# Fitting an antibody to a charged loop on a bacterial aminotransferase

A loop crowded with charged side chains is an awkward thing to grip. Water already serves those charges well, so a binder must offer a substitute for every interaction it displaces. Here such a loop, with a nearby strand and helix, formed the site on a bacterial pyridoxal phosphate-dependent enzyme of the aminotransferase class III fold.

Target: MDSVHVGGIGGTFGGNPVACAAALSVLDIMEDEKLPQRAIQIGEKINTMVKGIMNSCPWISGIRGLGAMQGIVIIDKDHEPDKEHTSRIHQYALENGLIMITAGTDGNVIRTLMPLTIRDNELDQSLEILSNALRVP

Starting antibody Fv: VH: QVQLQQSGPELVKPGASVKISCKASGYDITEHALSWVKQRPGEGPEWIGRIIIKKGRTSSTGKFKDKATLTADKSSNTAYIHLSSLTSEDSAVYFCARFYYVGKVSYWGQGTTLTVSS VL: DIQMTQSPASLSASVGEAVTITCRLSENSNFGVAWYQQKQGKSPQLLVYRASFLAEGVPSRFSGSGSGTQFSLKINSLQPEDFGTYYCQHPEIRRYTFGGGTKLEIK

Modelled complex:
């Protein structure tokens, strides 16, 4: 995909739900047998960045996902879902050019969906924006 | 300094109820979730549930939903666990605890021994 | 509910030895585990949180590691005060789970 928006379902898939469903079906099949090395590499970079800031960002409960589809769970000081803080993180990222989605039954998950074709420099830029967004108090 | 002081040991008969207190000092109990933990002899701790006074919220595991009721009295800075329909399976040490978040510290009460004996 | 299995259930070691205690979860952890030490008749004391961060005042001979479903607590150069029972704890949204424990005895 040639989307300029990193970390989300942008440009190429935005107006075509059939294409999005087909892409998700392909990812499910690859997940069942084996994953492309690029998806694993992207996920590892996201995980490494998030884990590197978790000590200074106690509202980050954790990160889970498979490959480039990672969910970052946001909690308050009572270890409960923090929908409003999640929204502030999401809004910051959007204002700085990173499209992501919020997810979870309680709206407290930041979901990444970086395209597998993302270049390394675009991925690094997206991770910097994401890192700054996650630091929003 | 933060302390959690629990009420003393209880010896009760099966079928009775008991109320265990946990008085906080050094902080306002409305500012942090307060958990209750059961520990039978020779076993690991078992989380019962917690109260978040500022949010008016309690939560507990399904195992304790009908056994334990968590309350608090803000004016005395004291939390309570009420255990009902007691059986020998309820004999344990019960702790109140404030688990870590920011500040790298967890605080625990000294524990309250409950003995249910016929 | 996440199931937590600690191993070994007990072990014996001498002062000055190093030991490793493990905690396995039935599902991947997004947060990591905490580790507690409990002396007989006392409440648990926090040693490690979020898998690898030492709690306030905990000696550097303690270290935690791990990710996913497997976590470890290592104690280097055991001291007499280190004998007791160790528990892992996993925080979830609105729930906490403890392991069954590892009893560490002096050999």
């Amino acid at each position: 995909m040639d989307s300029v928006h990193v970390g989300g379902i942008g440009g190429t898939f935005g107006g075509n739900p059939v294409a999005c469903a087909a892409a998700l079906s392909v990812l499910d099949i690859m997940e069942d047998e084996k994953l492309p090395q690029r998806a694993i590499q992207i996920g590892e970079k996201i995980n490494t960045m998030v884990k590197g800031i978790m000590n200074s960002c106690p509202w980050i409960s954790g990160i889970r996902g498979l490959g480039a589809m990672q969910g970052i769970v946001i909690i308050d000081k009572d270890h409960e879902p923090d929908k409003e803080h999640t929204s502030r993180i999401h809004q910051y990222a959007l204002e700085n050019g990173l499209i992501m989605i919020t997810a979870g039954t309680d709206g407290n998950v930041i979901r990444t969906l970086m395209p597998l074709t993302i270049r390394d420099n675009e991925l690094d830029q997206s991770l910097e924006i994401l890192s700054n967004a996650l630091r929003v108090p | 300094q933060v302390q959690l002081q629990q009420s003393g040991p209880e010896l009760v008969k099966p079928g009775a109820s008991v109320k265990i207190s946990c008085k906080a000092s050094g902080y306002d109990i409305t500012e942090h979730a307060l958990s209750w933990v059961k520990q039978r002899p020779g076993e690991g701790p078992e989380w019962i549930g917690r109260i978040i006074i500022k949010k008016g919220r309690t939560s507990s595991t399904g195992k304790f939903k009908d056994k334990a009721t968590l309350t608090a009295d803000k004016s005395s800075n004291t939390a309570y666990i009420h255990l009902s329909s007691l059986t020998s399976e309820d004999s344990a040490v019960y702790f109140c605890a404030r688990f870590y978040y920011v500040g790298k510290v967890s605080y625990w009460g000294q524990g309250t021994t409950l003995t249910v004996s016929s | 509910d996440i199931q937590m299995t600690q191993s070994p259930a007990s072990l014996s070691a001498s002062v000055g030895e190093a030991v490793t205690i493990t905690c396995r979860l039935s599902e991947n952890s997004n947060f990591g585990v905490a580790w507690y030490q409990q002396k007989q008749g006392k409440s648990p004391q926090l040693l490690v949180y979020r898998a690898s961060f030492l709690a306030e005042g905990v000696p550097s001979r303690f270290s935690g590691s791990g990710s996913g479903t497997q976590f470890s607590l290592k104690i280097n150069s055991l001291q007499p005060e280190d004998f007791g029972t160790y528990y892992c704890q996993h925080p979830e949204i609105r729930r906490y789970t403890f392991g069954g424990g590892t009893k560490l005895e002096i050999k």

The structures and binding effects are all computed, not measured, and may be mistaken. Numbering is sequential along each chain. Binder residues carry a VH or VL label, and unlabelled residues are the target's. Each mutant was built on the running best, initially the starting design, and compared with it.

## VH E31L and VL Y96R

VH Glu31 hydrogen-bonded to Lys77 through its backbone, while VL Tyr96 grazed His79. Computed binding went down sharply, and the mutant had no reliable pose. Leucine could in principle keep a backbone bond, so the old contacts did not explain the loss.

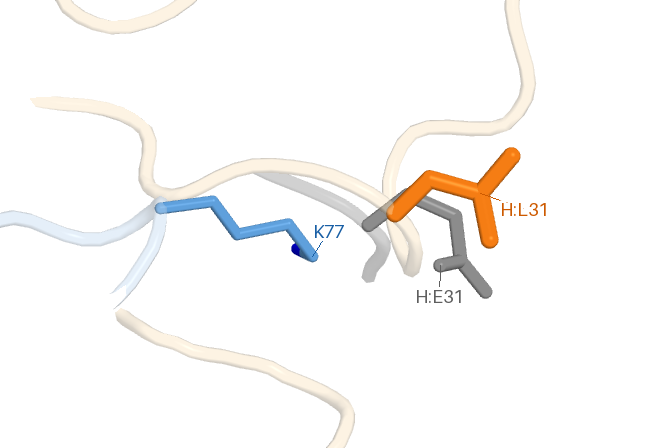
VH E31L beside Lys77, with the old side chain gray, the new one orange and target residues blue. Only one of the repeated predictions is pictured each time, with dashes for its possible hydrogen bonds; only those that persist from model to model count as bonds in the text.

## VH I52Y, VL F53E and VL P91K

VH Ile52 lay against Asp78 and Glu80, VL Phe53 against Asn55, and VL Pro91 against His79. These mutations were predicted to weaken binding greatly, leaving the pose uncertain. Added bulk and two new charges at packing positions may all have contributed.

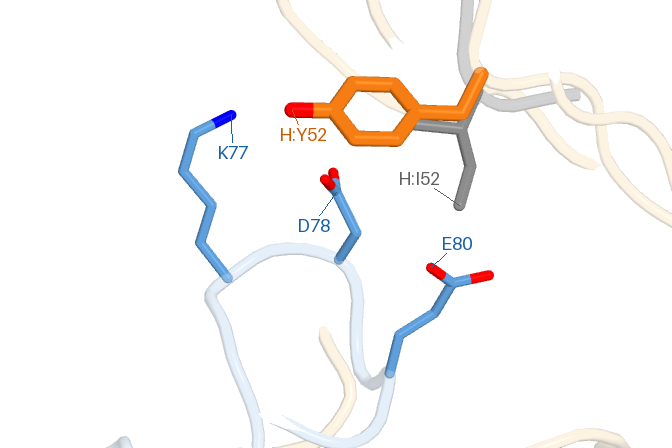
VH I52Y, laid onto the earlier design's pose, with Lys77, Asp78 and Glu80.

## VH K55H and VH Y101I

VH Lys55 formed salt bridges with Asp76, Asp78 and Glu80, and VH Tyr101 rested on Pro58, Asp76 and Lys77. Computed binding fell steeply, with no trustworthy pose. Histidine, shorter and mostly neutral, was probably a poor partner for three carboxylates, though losing the tyrosine could have mattered as much.

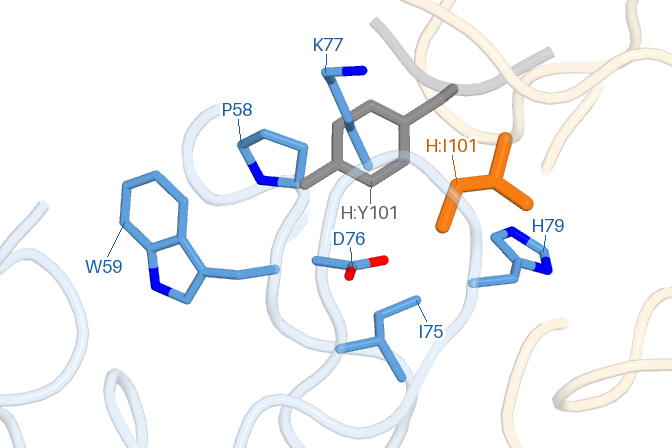
VH Y101I among Pro58, Asp76, Lys77 and neighbouring target residues.

## VH R57S and VL P91F

VH Arg57 made a salt bridge with Glu80, and VL Pro91 touched His79. Predicted binding was essentially unchanged. VH Ser57 made no lasting contact, and VH Lys55 lost two salt bridges, but VL Phe91 still met His79. Fresh packing elsewhere, including VH Tyr101 on Trp59, may have compensated. The starting design stayed.

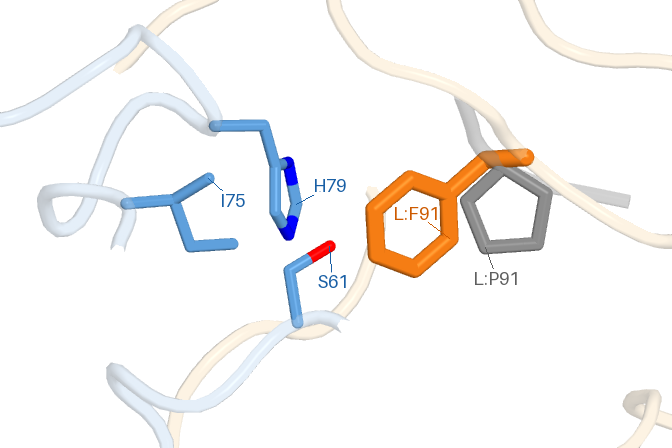
VL P91F near Ser61, Ile75 and His79.

## VH E31Q, VH R57H and VL N30D

VH Glu31 had its backbone bond to Lys77, VH Arg57 paired with Glu80, and VL Asn30 leaned on Arg64. Computed binding held about level, so the mutant was set aside. VH Gln31 kept the backbone bond, VH His57 only brushed Glu80, and VL Asp30 formed a salt bridge with Lys51. Gained and lost charge pairs may have cancelled.

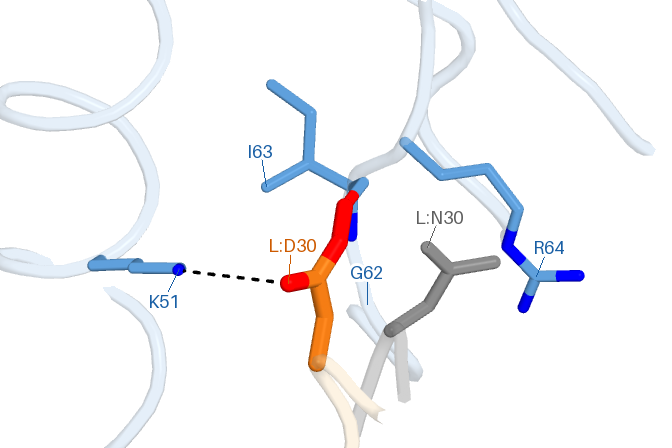
VL N30D with Lys51, Gly62, Ile63 and Arg64.

## VH H32Y and VL N30D

VH His32 made glancing contact with Lys77 and Asp78, and VL Asn30 sat against Arg64. The pair was predicted to strengthen binding and became the running best.

VH Tyr32 remained peripheral. VL Asp30 paired with Lys51, packed against Gly62 and hydrogen-bonded to the Ile63 backbone. A carboxylate beside that lysine, this time with VH Arg57 retained, was a plausible reason, although neither mutation was tested alone.

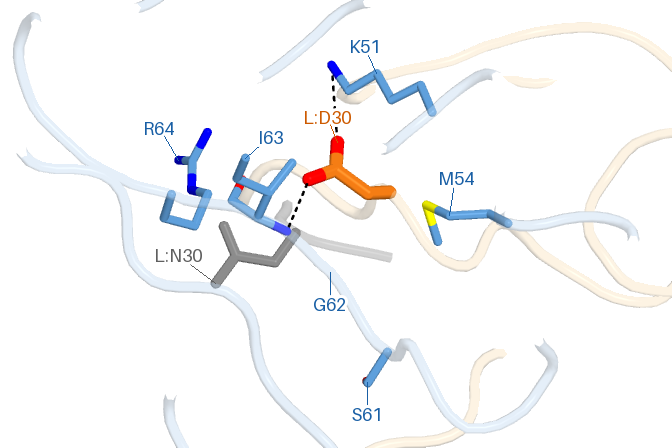
VL N30D beside Lys51, Gly62, Ile63 and their neighbours.

## VL E92F and VL Y96L

Both VL Glu92 and VL Tyr96 only skimmed His79. Computed binding dropped a long way. Neither replacement held a contact, VL Asp30 lost its bonds to Lys51 and Ile63, and VH Tyr101 lost one to the Trp59 backbone. Such distant effects suggested that the original residues helped position the binding loops.

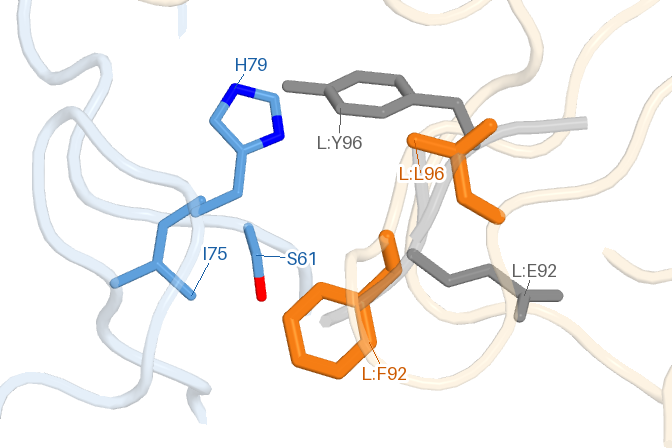
VL E92F and VL Y96L near Ser61, Ile75 and His79.

## VH Y100P, VH V102D and VL F53N

VH Tyr100 had no stable target contact, VH Val102 touched Pro58, and VL Phe53 lay on Asn55. Computed binding went up, and all three were carried forward.

VH Pro100 stayed clear of the target, VH Asp102 still touched Pro58, and VL Asn53 hydrogen-bonded to Asn55. That amide pairing may have helped, or proline may have stiffened CDR-H3; their shares could not be separated.

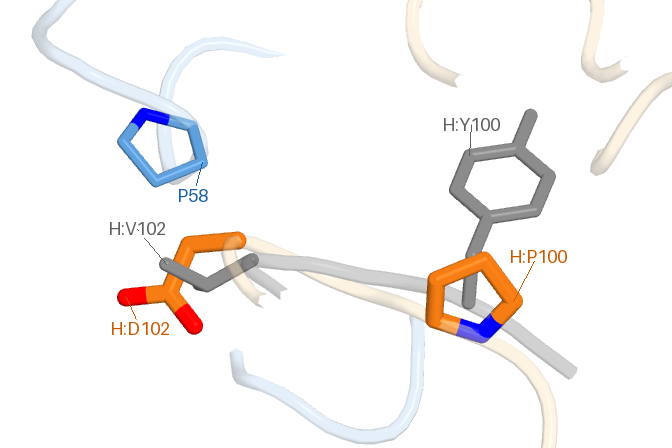
VH V102D and VH Y100P, with Pro58.

## VH I52N and VL F31I

VH Ile52 packed against Asp78 and Glu80, while VL Phe31 covered Ser61 and His79. The mutations were predicted to strengthen binding, giving a new running best.

VH Asn52 hydrogen-bonded to Glu80, and a small amide probably suited this acidic patch better than a hydrocarbon. VL Ile31 kept the Ser61 contact. The gain came despite VL Asn53 losing its bond to Asn55.

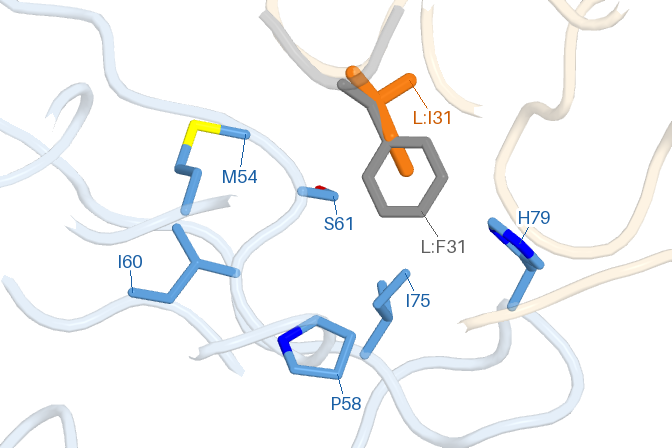
VL F31I with Ser61, His79 and surrounding target residues.

## VH Y101P and VL I93L

VH Tyr101 spanned Pro58, Asp76 and Lys77 and hydrogen-bonded to the Trp59 backbone. VL Ile93 rested on Pro81. The computed result was much weaker binding. VH Pro101 reached only Lys77, whereas VL Leu93 kept Pro81 and added Glu80, making the lost tyrosine the likelier cause.

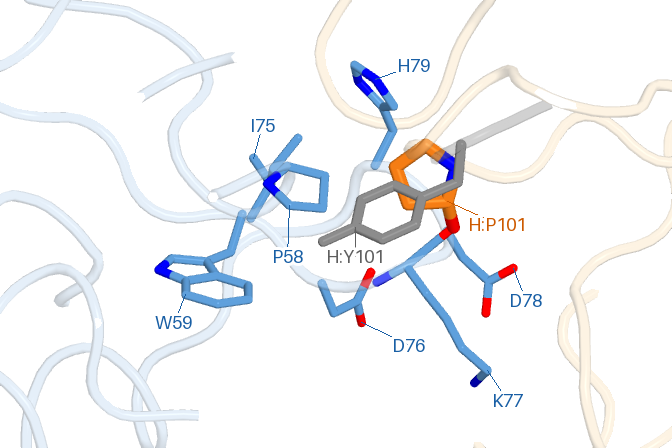
VH Y101P with Pro58, Trp59 and the loop from Ile75 to His79.

## VH N52K and VH Y101L

VH Asn52 bonded to Glu80, and VH Tyr101 combined its packing with the Trp59 backbone bond. This mutant was predicted to weaken binding.

VH Leu101 packed broadly but could not make that bond. VH Lys52 paired with Glu80, while VH Lys55 and VH Arg57 lost their salt bridges. The extra cation may simply have competed with its neighbours.

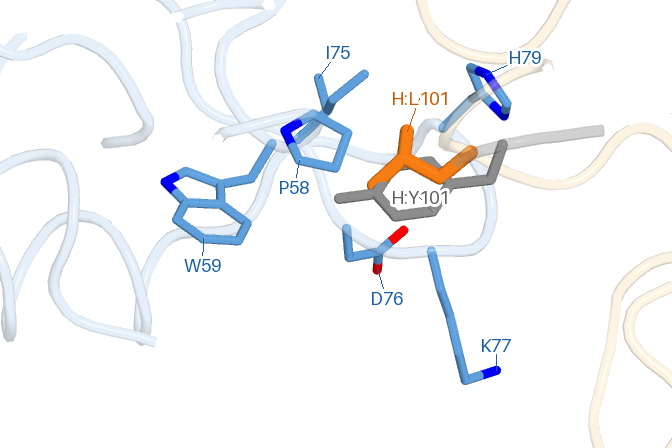
VH Y101L among Pro58, Trp59, Ile75, Asp76, Lys77 and His79.

## VL D30I and VL Y96W

VL Asp30 held Lys51 and the Ile63 backbone, and VL Tyr96 lightly touched Asp78 and His79. Computed binding went down markedly.

VL Ile30 packed from Asn47 across to Ile63, but grease apparently could not replace the polar bonds. VL Trp96 pressed on His79 and may have displaced its neighbours, since VL Pro91 and VL Arg94 both lost contacts there.

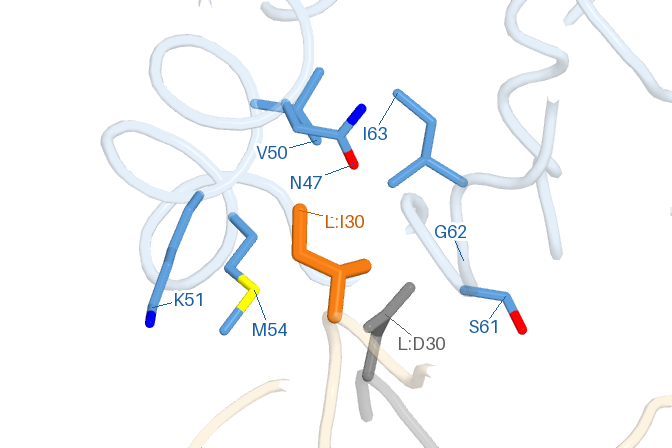
VL D30I with Asn47, Val50, Lys51, Gly62, Ile63 and nearby residues.

## VH R50Q and VL I31N

VH Arg50 bonded to the Asp78 backbone and paired with Glu80, while VL Ile31 sat on Ser61. Together the mutations were predicted to weaken binding. VH Gln50 managed just a hydrogen bond to Glu80, and VL Asn31 gained one to Ser61. Neutral bonds probably did not repay the loss of arginine's charge and reach.

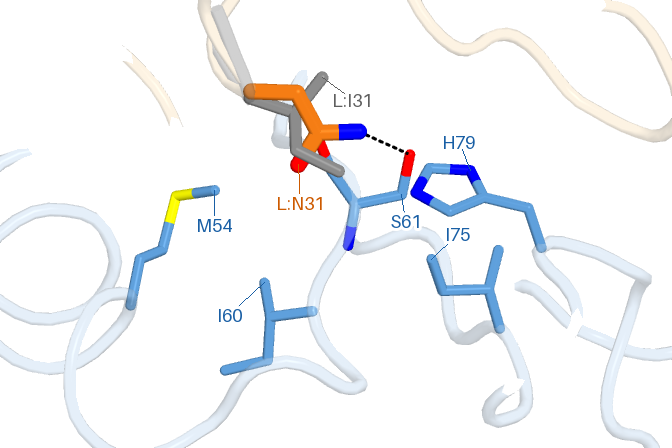
VL I31N near Met54, Ile60, Ser61, Ile75 and His79.

## VH D102V and VL I31S

VH Asp102 touched Pro58, and VL Ile31 touched Ser61. A large fall in computed binding followed. The restored VH Val102 still met Pro58, but VL Ser31 scarcely reached Ser61. Lost packing may have contributed, though the contacts left the size of the drop unexplained.

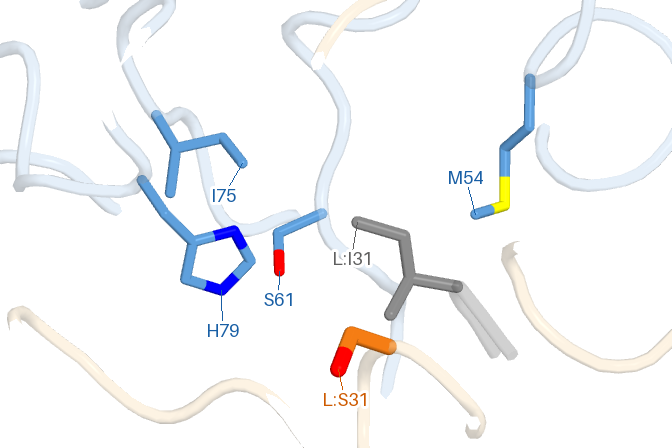
VL I31S near Met54, Ser61, Ile75 and His79.

## The final design

The best design overall carried VH H32Y, I52N, Y100P and V102D with VL N30D, F31I and F53N. It was predicted to bind far more strongly than the start, with a confidently modelled interface.

Final sequence: VH: QVQLQQSGPELVKPGASVKISCKASGYDITEYALSWVKQRPGEGPEWIGRINIKKGRTSSTGKFKDKATLTADKSSNTAYIHLSSLTSEDSAVYFCARFPYDGKVSYWGQGTTLTVSS VL: DIQMTQSPASLSASVGEAVTITCRLSENSDIGVAWYQQKQGKSPQLLVYRASNLAEGVPSRFSGSGSGTQFSLKINSLQPEDFGTYYCQHPEIRRYTFGGGTKLEIK

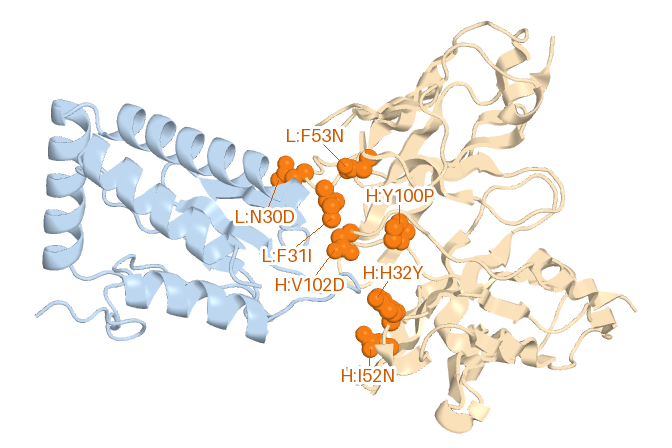
The final complex, with the target pale blue, the binder pale orange and side chains that differ from the start as orange spheres.

## What this target wants

Because mutations always came in groups, these preferences are inferences. Around Asp76, Asp78 and Glu80, the predictions favored the positive charges of VH Arg50 and VH Lys55, with a small neutral hydrogen-bond donor at VH 52. VL Arg94 added salt bridges to Glu80 and Asp106, while VH Arg57 seemed more negotiable.

They also favored a carboxylate at VL 30 facing Lys51, a medium hydrophobic side chain at VL 31 over Ser61, and tyrosine at VH 101, which both packed and hydrogen-bonded. VH Pro100 and VH Asp102 belonged to the favored combination, for less clear reasons.

The predictions argued against crowding more cations around Glu80, trading polar anchors for extra hydrophobic contact, and putting small polar residues at VL 31. They also favored leaving VL Tyr96 alone: it hardly touched the target, yet every mutant that replaced it had much weaker computed binding.